# Shaping a nanobody against an LSM domain protein

The target is an LSM domain-containing protein from Ligilactobacillus hayakitensis, or possibly one domain of it.

Target sequence: MELERYLKNNLIRITFTDGEMLIGRPSDFMQECDDEDGANLVVIPTEGKLKGKYVCCFEHEVVNVEVIE

The binder is a 124-residue nanobody with binding loops CDR1, CDR2 and CDR3.

Starting sequence: QVKLEESGGGLVQAGGSLRLSCAASERDFSILVMAWFRQAPGAEREFVAVIRLYDDRTYYADSVKGRFTISRDNAKVTVYLQMNNLKREDTAVYFCAVRSTIVITRRPRSYRYWGQGTQVTVSS

Numbering is sequential along each chain and follows no antibody scheme. The target's site includes strands bearing Phe16, Glu20, Val55, Cys56 and Phe58, a loop bearing Lys49, Leu50, Lys53 and Tyr54, an acidic loop bearing Glu36 and Asp37, and the helical Glu61.

Every structure and outcome here is computed, and none is measured. Each step mutates the incumbent, the best design so far, and its mutations carry forward only if the variant takes over.

## The target's loops

Q: Is binding likely to suffer with threonine in place of the binder's Ser30, leucine in place of Ile104 and tyrosine in place of Arg109?

A: Yes, it is predicted to suffer, and the starting design stays. Thr30 still rests against target Lys53 but loses the hydrogen bond to the backbone of target Tyr54. Tyr109 touches target Glu36 without arginine's salt bridge, while position 104 still only grazes the target. The lost polar contacts are the likeliest cause.

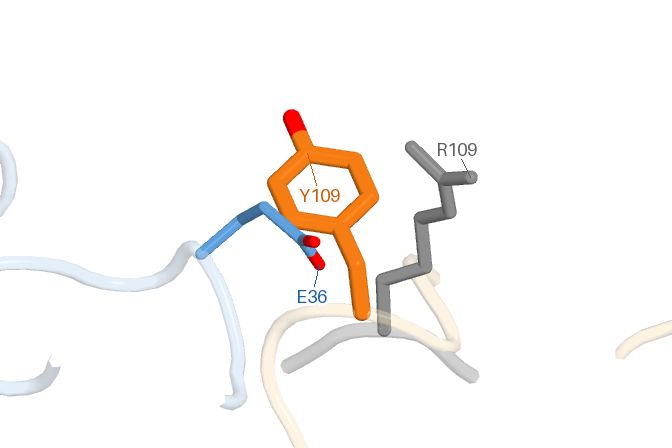
Tyrosine in place of Arg109 near target Glu36, with the old side chain gray, the new one orange and the target blue. The close-ups each come from a single predicted structure, whose polar contacts are dashed; the text counts only contacts that most of the models share.

Q: What is the net effect of threonine in place of the binder's Tyr54 and leucine in place of Ser110?

A: A large predicted loss, with no reliable bound arrangement. In the incumbent, binder Tyr54 hydrogen-bonds to target Glu20 and lies against Lys49 and Leu50, while binder Ser110 hydrogen-bonds to target Asp37. Leucine has no hydroxyl to offer Asp37, but this step cannot separate the mutations.

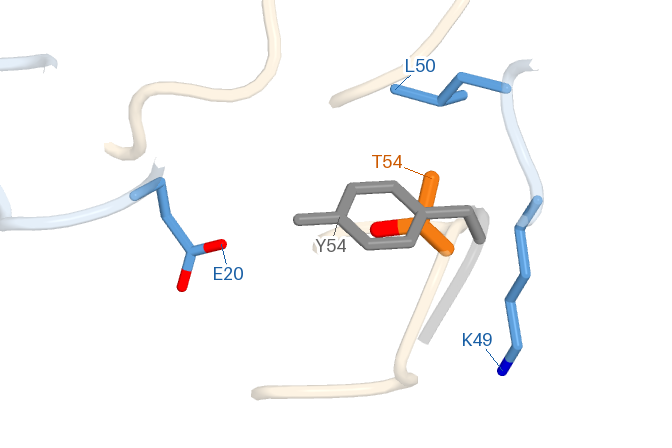
Threonine in place of binder Tyr54, near target Glu20, Lys49 and Leu50.

Q: Do valine in place of the binder's Arg99 and serine in place of Arg109 impair binding?

A: Yes, predicted binding is severely impaired, and the binder's placement becomes uncertain. Arg99 forms salt bridges with target Asp37 and Glu61, and Arg109 with target Glu36. Neutral replacements probably leave this acidic patch short of partners.

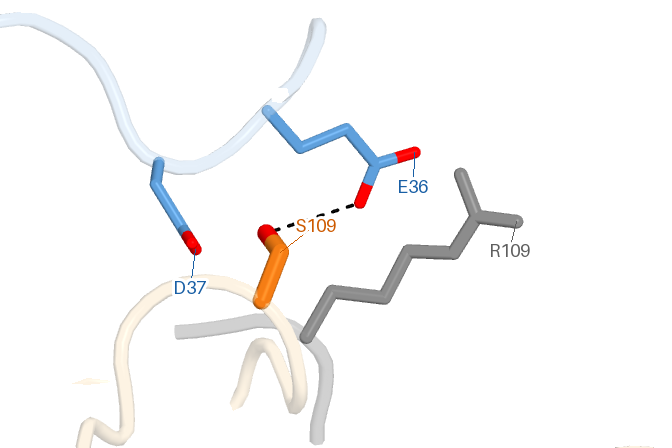
Serine in place of Arg109, near target Glu36 and Asp37.

## The strands around target Phe16 and Cys56

Q: Would the binder bind better or worse with tryptophan in place of its Ser100 and glycine in place of Val103?

A: Far worse, by prediction, with no dependable complex to inspect. Ser100 pairs backbone to backbone with target Cys56, where tryptophan may be too bulky. Glycine removes the side chain that Val103 sets against target Phe16 and Glu61.

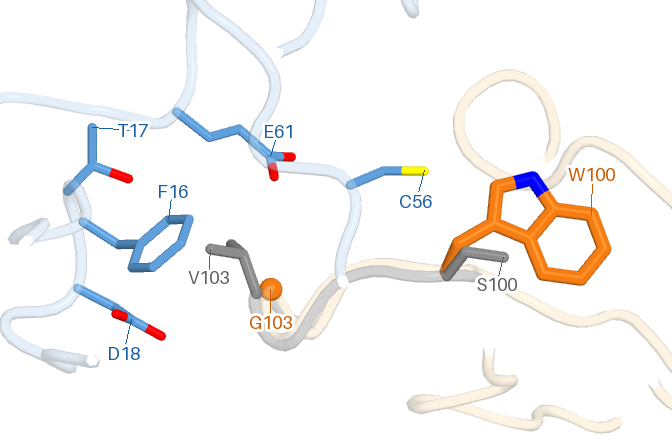
Tryptophan in place of Ser100 and glycine in place of Val103, near target Phe16, Cys56 and Glu61.

Q: Is binding preserved with serine in place of the binder's Leu32 and valine in place of Ile102?

A: No, modelled binding drops sharply, and no convincing fit emerges. Leu32 contacts target Val55, and Ile102 contacts target Phe16 and Glu20. Both mutations remove nonpolar surface, which plausibly loosens packing over the strands.

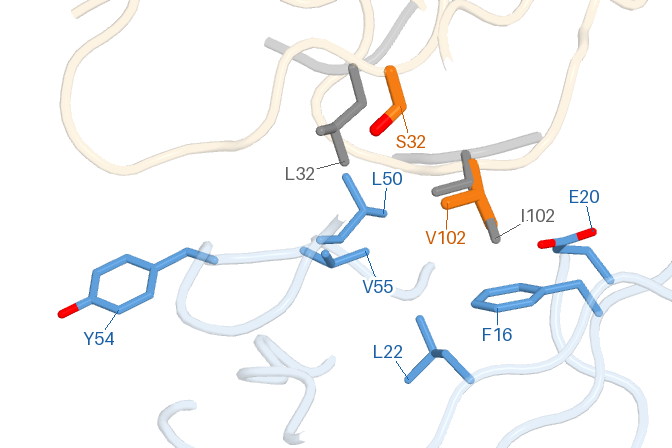
Valine in place of Ile102 and serine in place of Leu32, near target Phe16, Glu20 and Val55.

Q: Are glutamine in place of the binder's Ile102 and histidine in place of Arg107 likely to hurt the interaction?

A: Yes, they are predicted to hurt it badly. Gln102 keeps target Phe16 but trades Glu20 for Leu50, and His107 loses arginine's glancing contacts. Elsewhere, binder Arg52 stops packing against target Glu20, and binder Tyr54 and Ser110 lose their hydrogen bonds. New contacts from binder Ser30 and Leu32 do not compensate. A polar amide among nonpolar neighbours may unsettle the wider interface.

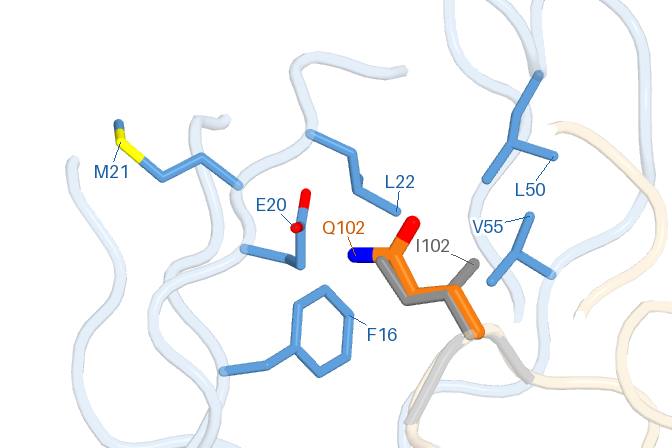
Glutamine in place of Ile102, near target Phe16, Glu20 and Leu50.

Q: What is the net effect of aspartate in place of the binder's Ser30 and tryptophan in place of Thr101?

A: A heavy loss in computed binding, leaving the new contacts unknown. Ser30 and Thr101 hydrogen-bond to the target backbone at Tyr54 and Cys56, respectively. Such close quarters may not accommodate a charge or a large ring.

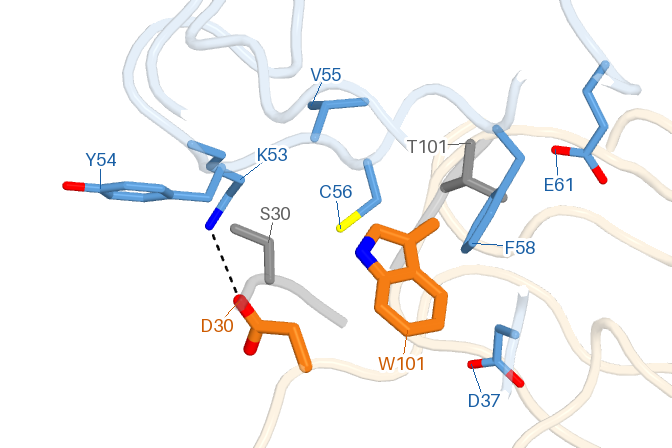
Tryptophan in place of Thr101 and aspartate in place of Ser30, near target Tyr54, Cys56 and Phe58.

Q: Do asparagine in place of the binder's Ser100 and alanine in place of Thr101 impair binding?

A: No, they improve predicted binding, and this variant becomes the incumbent. Asn100 keeps the backbone pairing with target Cys56 but loses serine's packing there. Ala101 still meets target Phe58 but gives up the hydrogen bond to Cys56. These contacts do not explain the gain.

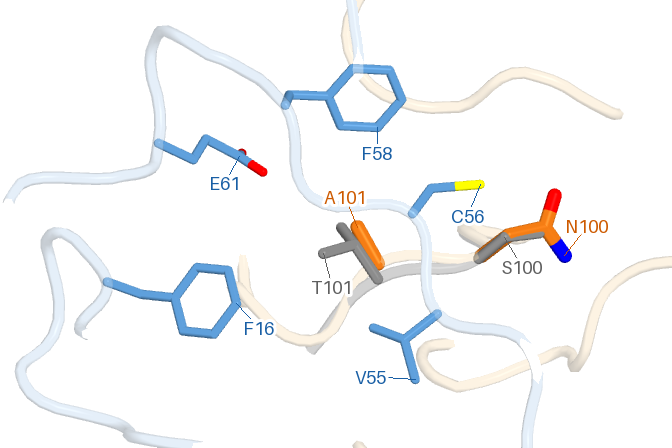
Alanine in place of Thr101 and asparagine in place of Ser100, near target Cys56 and Phe58.

Q: Would the binder bind better or worse with tyrosine in place of its Phe29 and threonine in place of Ala101?

A: Better, by prediction, and both carry forward. Tyr29 keeps the incumbent's contacts with target Val42 and Tyr54 and adds Cys56, whose backbone again hydrogen-bonds to binder Thr101. Binder Leu32 and Ile102 now reach target Leu50, and binder Asp55 no longer sits near the like-charged target Glu20. Fuller packing and less repulsion may both help.

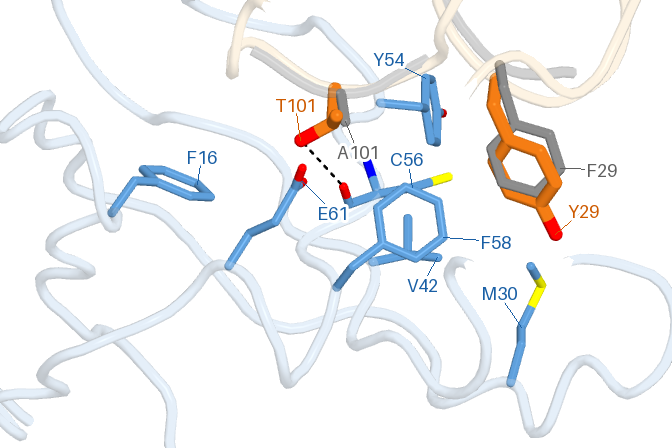
Threonine in place of Ala101 and tyrosine in place of Phe29, near target Val42, Tyr54, Cys56 and Phe58.

## The acidic residues and target Phe58

Q: Is binding preserved with lysine in place of the binder's Arg99 and leucine in place of Arg109?

A: No, it is expected to fall steeply, and no trustworthy complex forms. Leucine cannot keep the salt bridge to target Glu36. Lysine retains its charge but may not span target Asp37 and Glu61 as arginine's broad tip does.

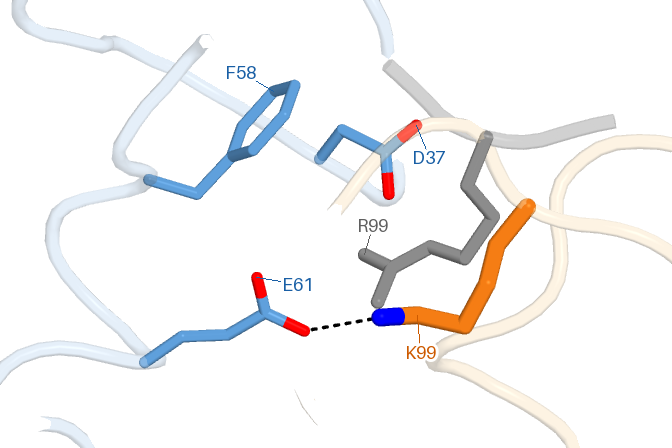
Lysine in place of Arg99, near target Asp37, Phe58 and Glu61.

Q: Is binding likely to suffer with phenylalanine in place of the binder's Leu32, arginine in place of Thr101 and histidine in place of Arg107?

A: Yes, the predicted damage is severe, with no clear docking position. In the incumbent, Leu32 fits against target Leu50 and Val55, and Thr101 against target Phe58, so larger residues may crowd them. Histidine probably also forfeits the salt bridge that Arg107 now makes with target Glu36.

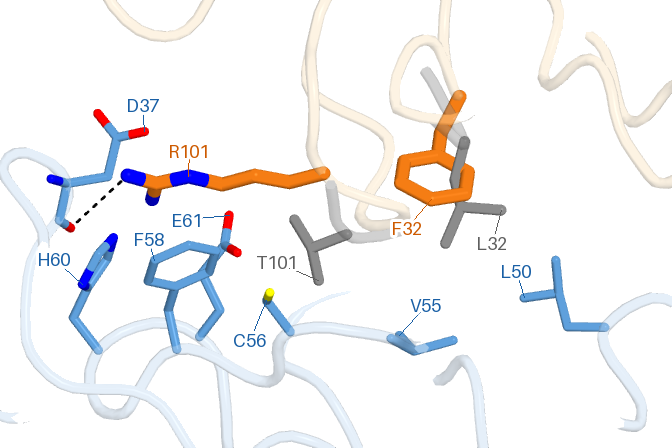
Arginine in place of Thr101 and phenylalanine in place of Leu32, near target Leu50, Val55 and Phe58.

Q: What is the net effect of threonine in place of the binder's Arg52 and lysine in place of Arg99?

A: A large modelled loss, without a settled fit. Short, neutral threonine cannot reproduce Arg52's salt bridges to target Asp18 and Glu20. Lys99 again comes with another mutation, so its own cost remains unknown.

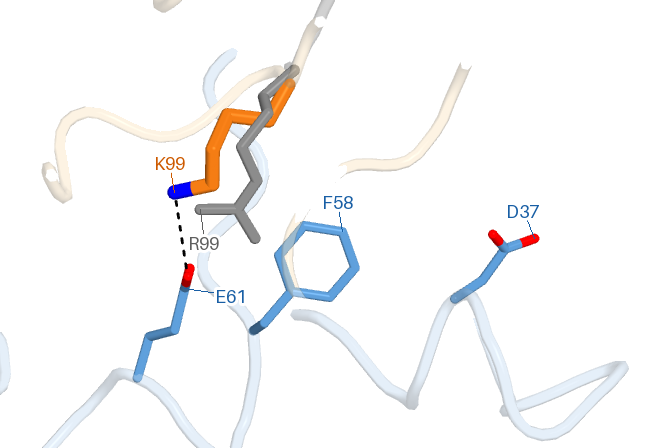
Lysine in place of Arg99, beside target Asp37, Phe58 and Glu61.

## CDR1 and the loop around target Tyr54

Q: Do leucine in place of the binder's Asp28, proline in place of Leu32 and threonine in place of Tyr54 impair binding?

A: No, predicted binding improves, and all three enter the incumbent. Where Asp28 only brushes target Tyr54, Leu28 lies against it and pairs with its backbone. Pro32 keeps target Leu50 but releases Val55. Thr54 loses the bond to target Glu20, stays against Lys49 and Leu50, and hydrogen-bonds to Lys49 through its own backbone.

The new contacts apparently outweigh lost packing on target Val42 and Lys53 and binder Asp55's return near target Glu20. Since Thr54 is tolerated here, Leu110 looks the likelier problem in step 2, although the surrounding sequence differs.

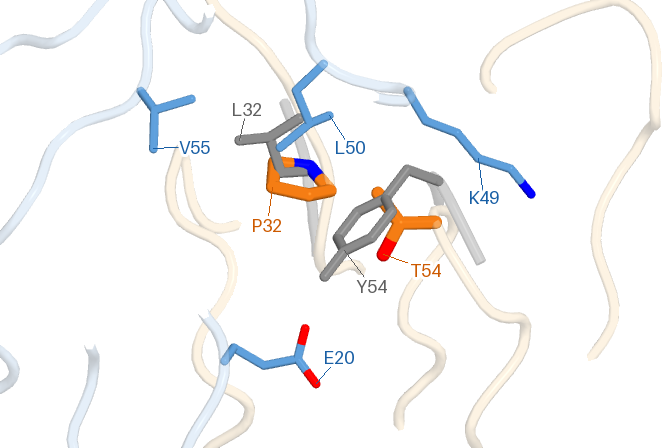
Threonine in place of binder Tyr54 and proline in place of Leu32, near target Glu20, Lys49, Leu50 and Val55.

Q: Would the binder bind better or worse with leucine in place of its Ser30 and threonine in place of Ser110?

A: Far worse, by prediction, with no credible placement. Ser30 now bonds to the backbone of target Tyr54 through both backbone and side chain, and leucine lacks the necessary hydroxyl. Thr110 keeps a hydroxyl for target Asp37, though its extra methyl might interfere.

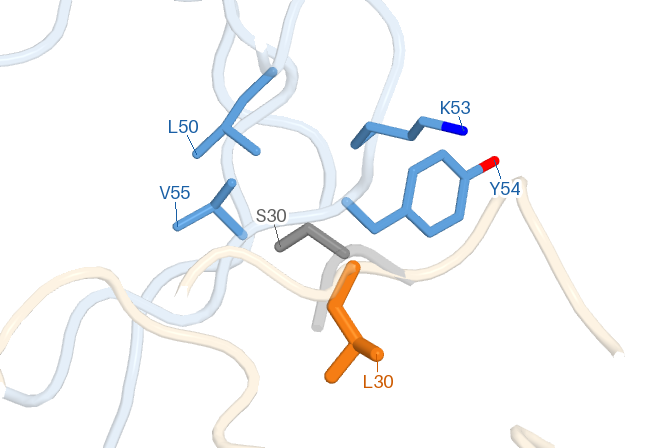
Leucine in place of Ser30, near target Lys53, Tyr54 and Val55.

Q: Is binding preserved with valine in place of the binder's Leu28 and leucine in place of Tyr29?

A: No, computed binding is reduced. Val28 keeps leucine's contacts with target Tyr54, but Leu29 only skims that residue and loses target Cys56. The missing aromatic ring is the more probable cause.

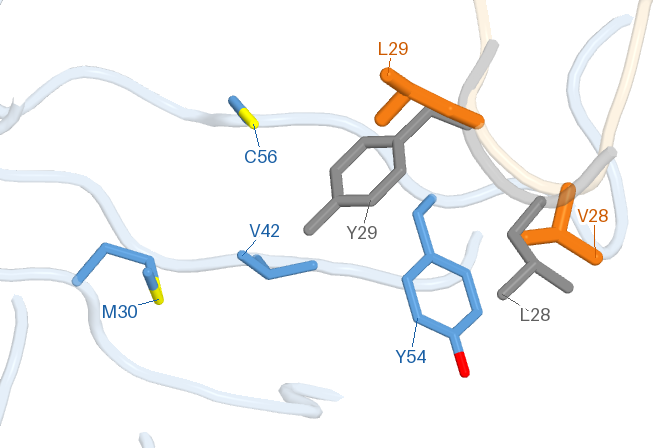
Valine in place of Leu28 and leucine in place of Tyr29, near target Tyr54 and Cys56.

## Around target Asp37 and Glu61

Q: Are serine in place of the binder's Arg52 and phenylalanine in place of Arg99 likely to hurt the interaction?

A: Yes, they are expected to hurt it greatly, and the bound geometry is unresolved. Neither can form salt bridges, which presumably costs the pairings with target Asp18 and Glu20 and with Asp37 and Glu61.

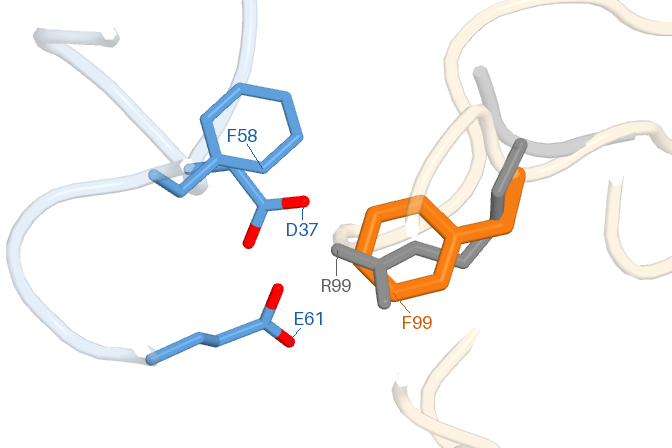
Phenylalanine in place of Arg99, laid onto the earlier design's pose near target Asp37, Phe58 and Glu61.

Q: What is the net effect of aspartate in place of the binder's Arg99 and histidine in place of Val103?

A: A large predicted loss, with no reliable complex. Aspartate probably repels target Asp37 and Glu61, which arginine attracts. Histidine may be too large and polar for valine's place against target Phe16.

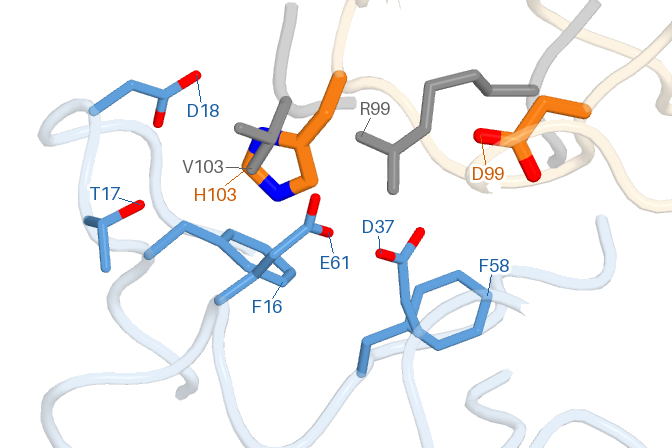
Histidine in place of Val103 and aspartate in place of Arg99, near target Phe16, Asp37 and Glu61.

## The whole interface

The best design comes from step 13 and differs from the start by Leu28, Tyr29, Pro32, Thr54 and Asn100. Its interface is confidently modelled, and its predicted binding is far better than the starting design's.

Final sequence: QVKLEESGGGLVQAGGSLRLSCAASERLYSIPVMAWFRQAPGAEREFVAVIRLTDDRTYYADSVKGRFTISRDNAKVTVYLQMNNLKREDTAVYFCAVRNTIVITRRPRSYRYWGQGTQVTVSS

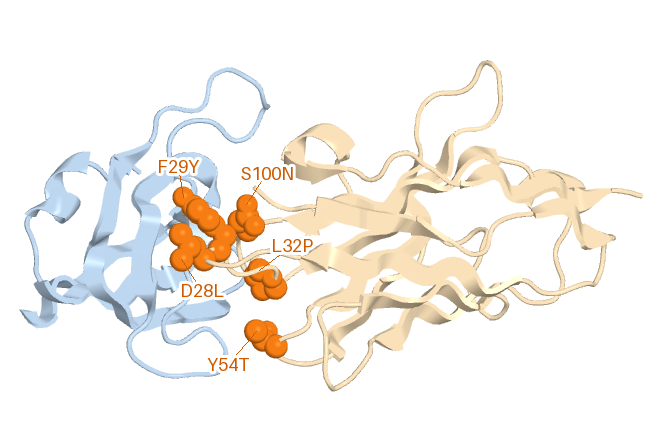
The final complex, with the target pale blue, the binder pale orange and side chains that differ from the start as orange spheres.

The predictions favor arginines facing this target's acids: binder Arg52 at target Asp18 and Glu20, Arg99 at target Asp37 and Glu61, Arg107 and Arg109 at target Glu36, and Arg112 at target Glu32 and Asp35. They also favor backbone pairing, from binder Leu28 and Ser30 to target Tyr54 and from binder Asn100 to target Cys56.

Around these, the favored binder has an aromatic ring at 29, small hydroxyl-bearing residues at 30 and 110, a compact residue at 101, and branched nonpolar residues at 102 and 103 against target Phe16. Its Pro32 and Thr54 cover target Leu50.

The predictions argue against removing the arginines, adding bulk at 30 or 110, placing very large residues at 100 or 101, and making 102 or 103 smaller or polar. Every step combines mutations, so each single-position preference remains an inference.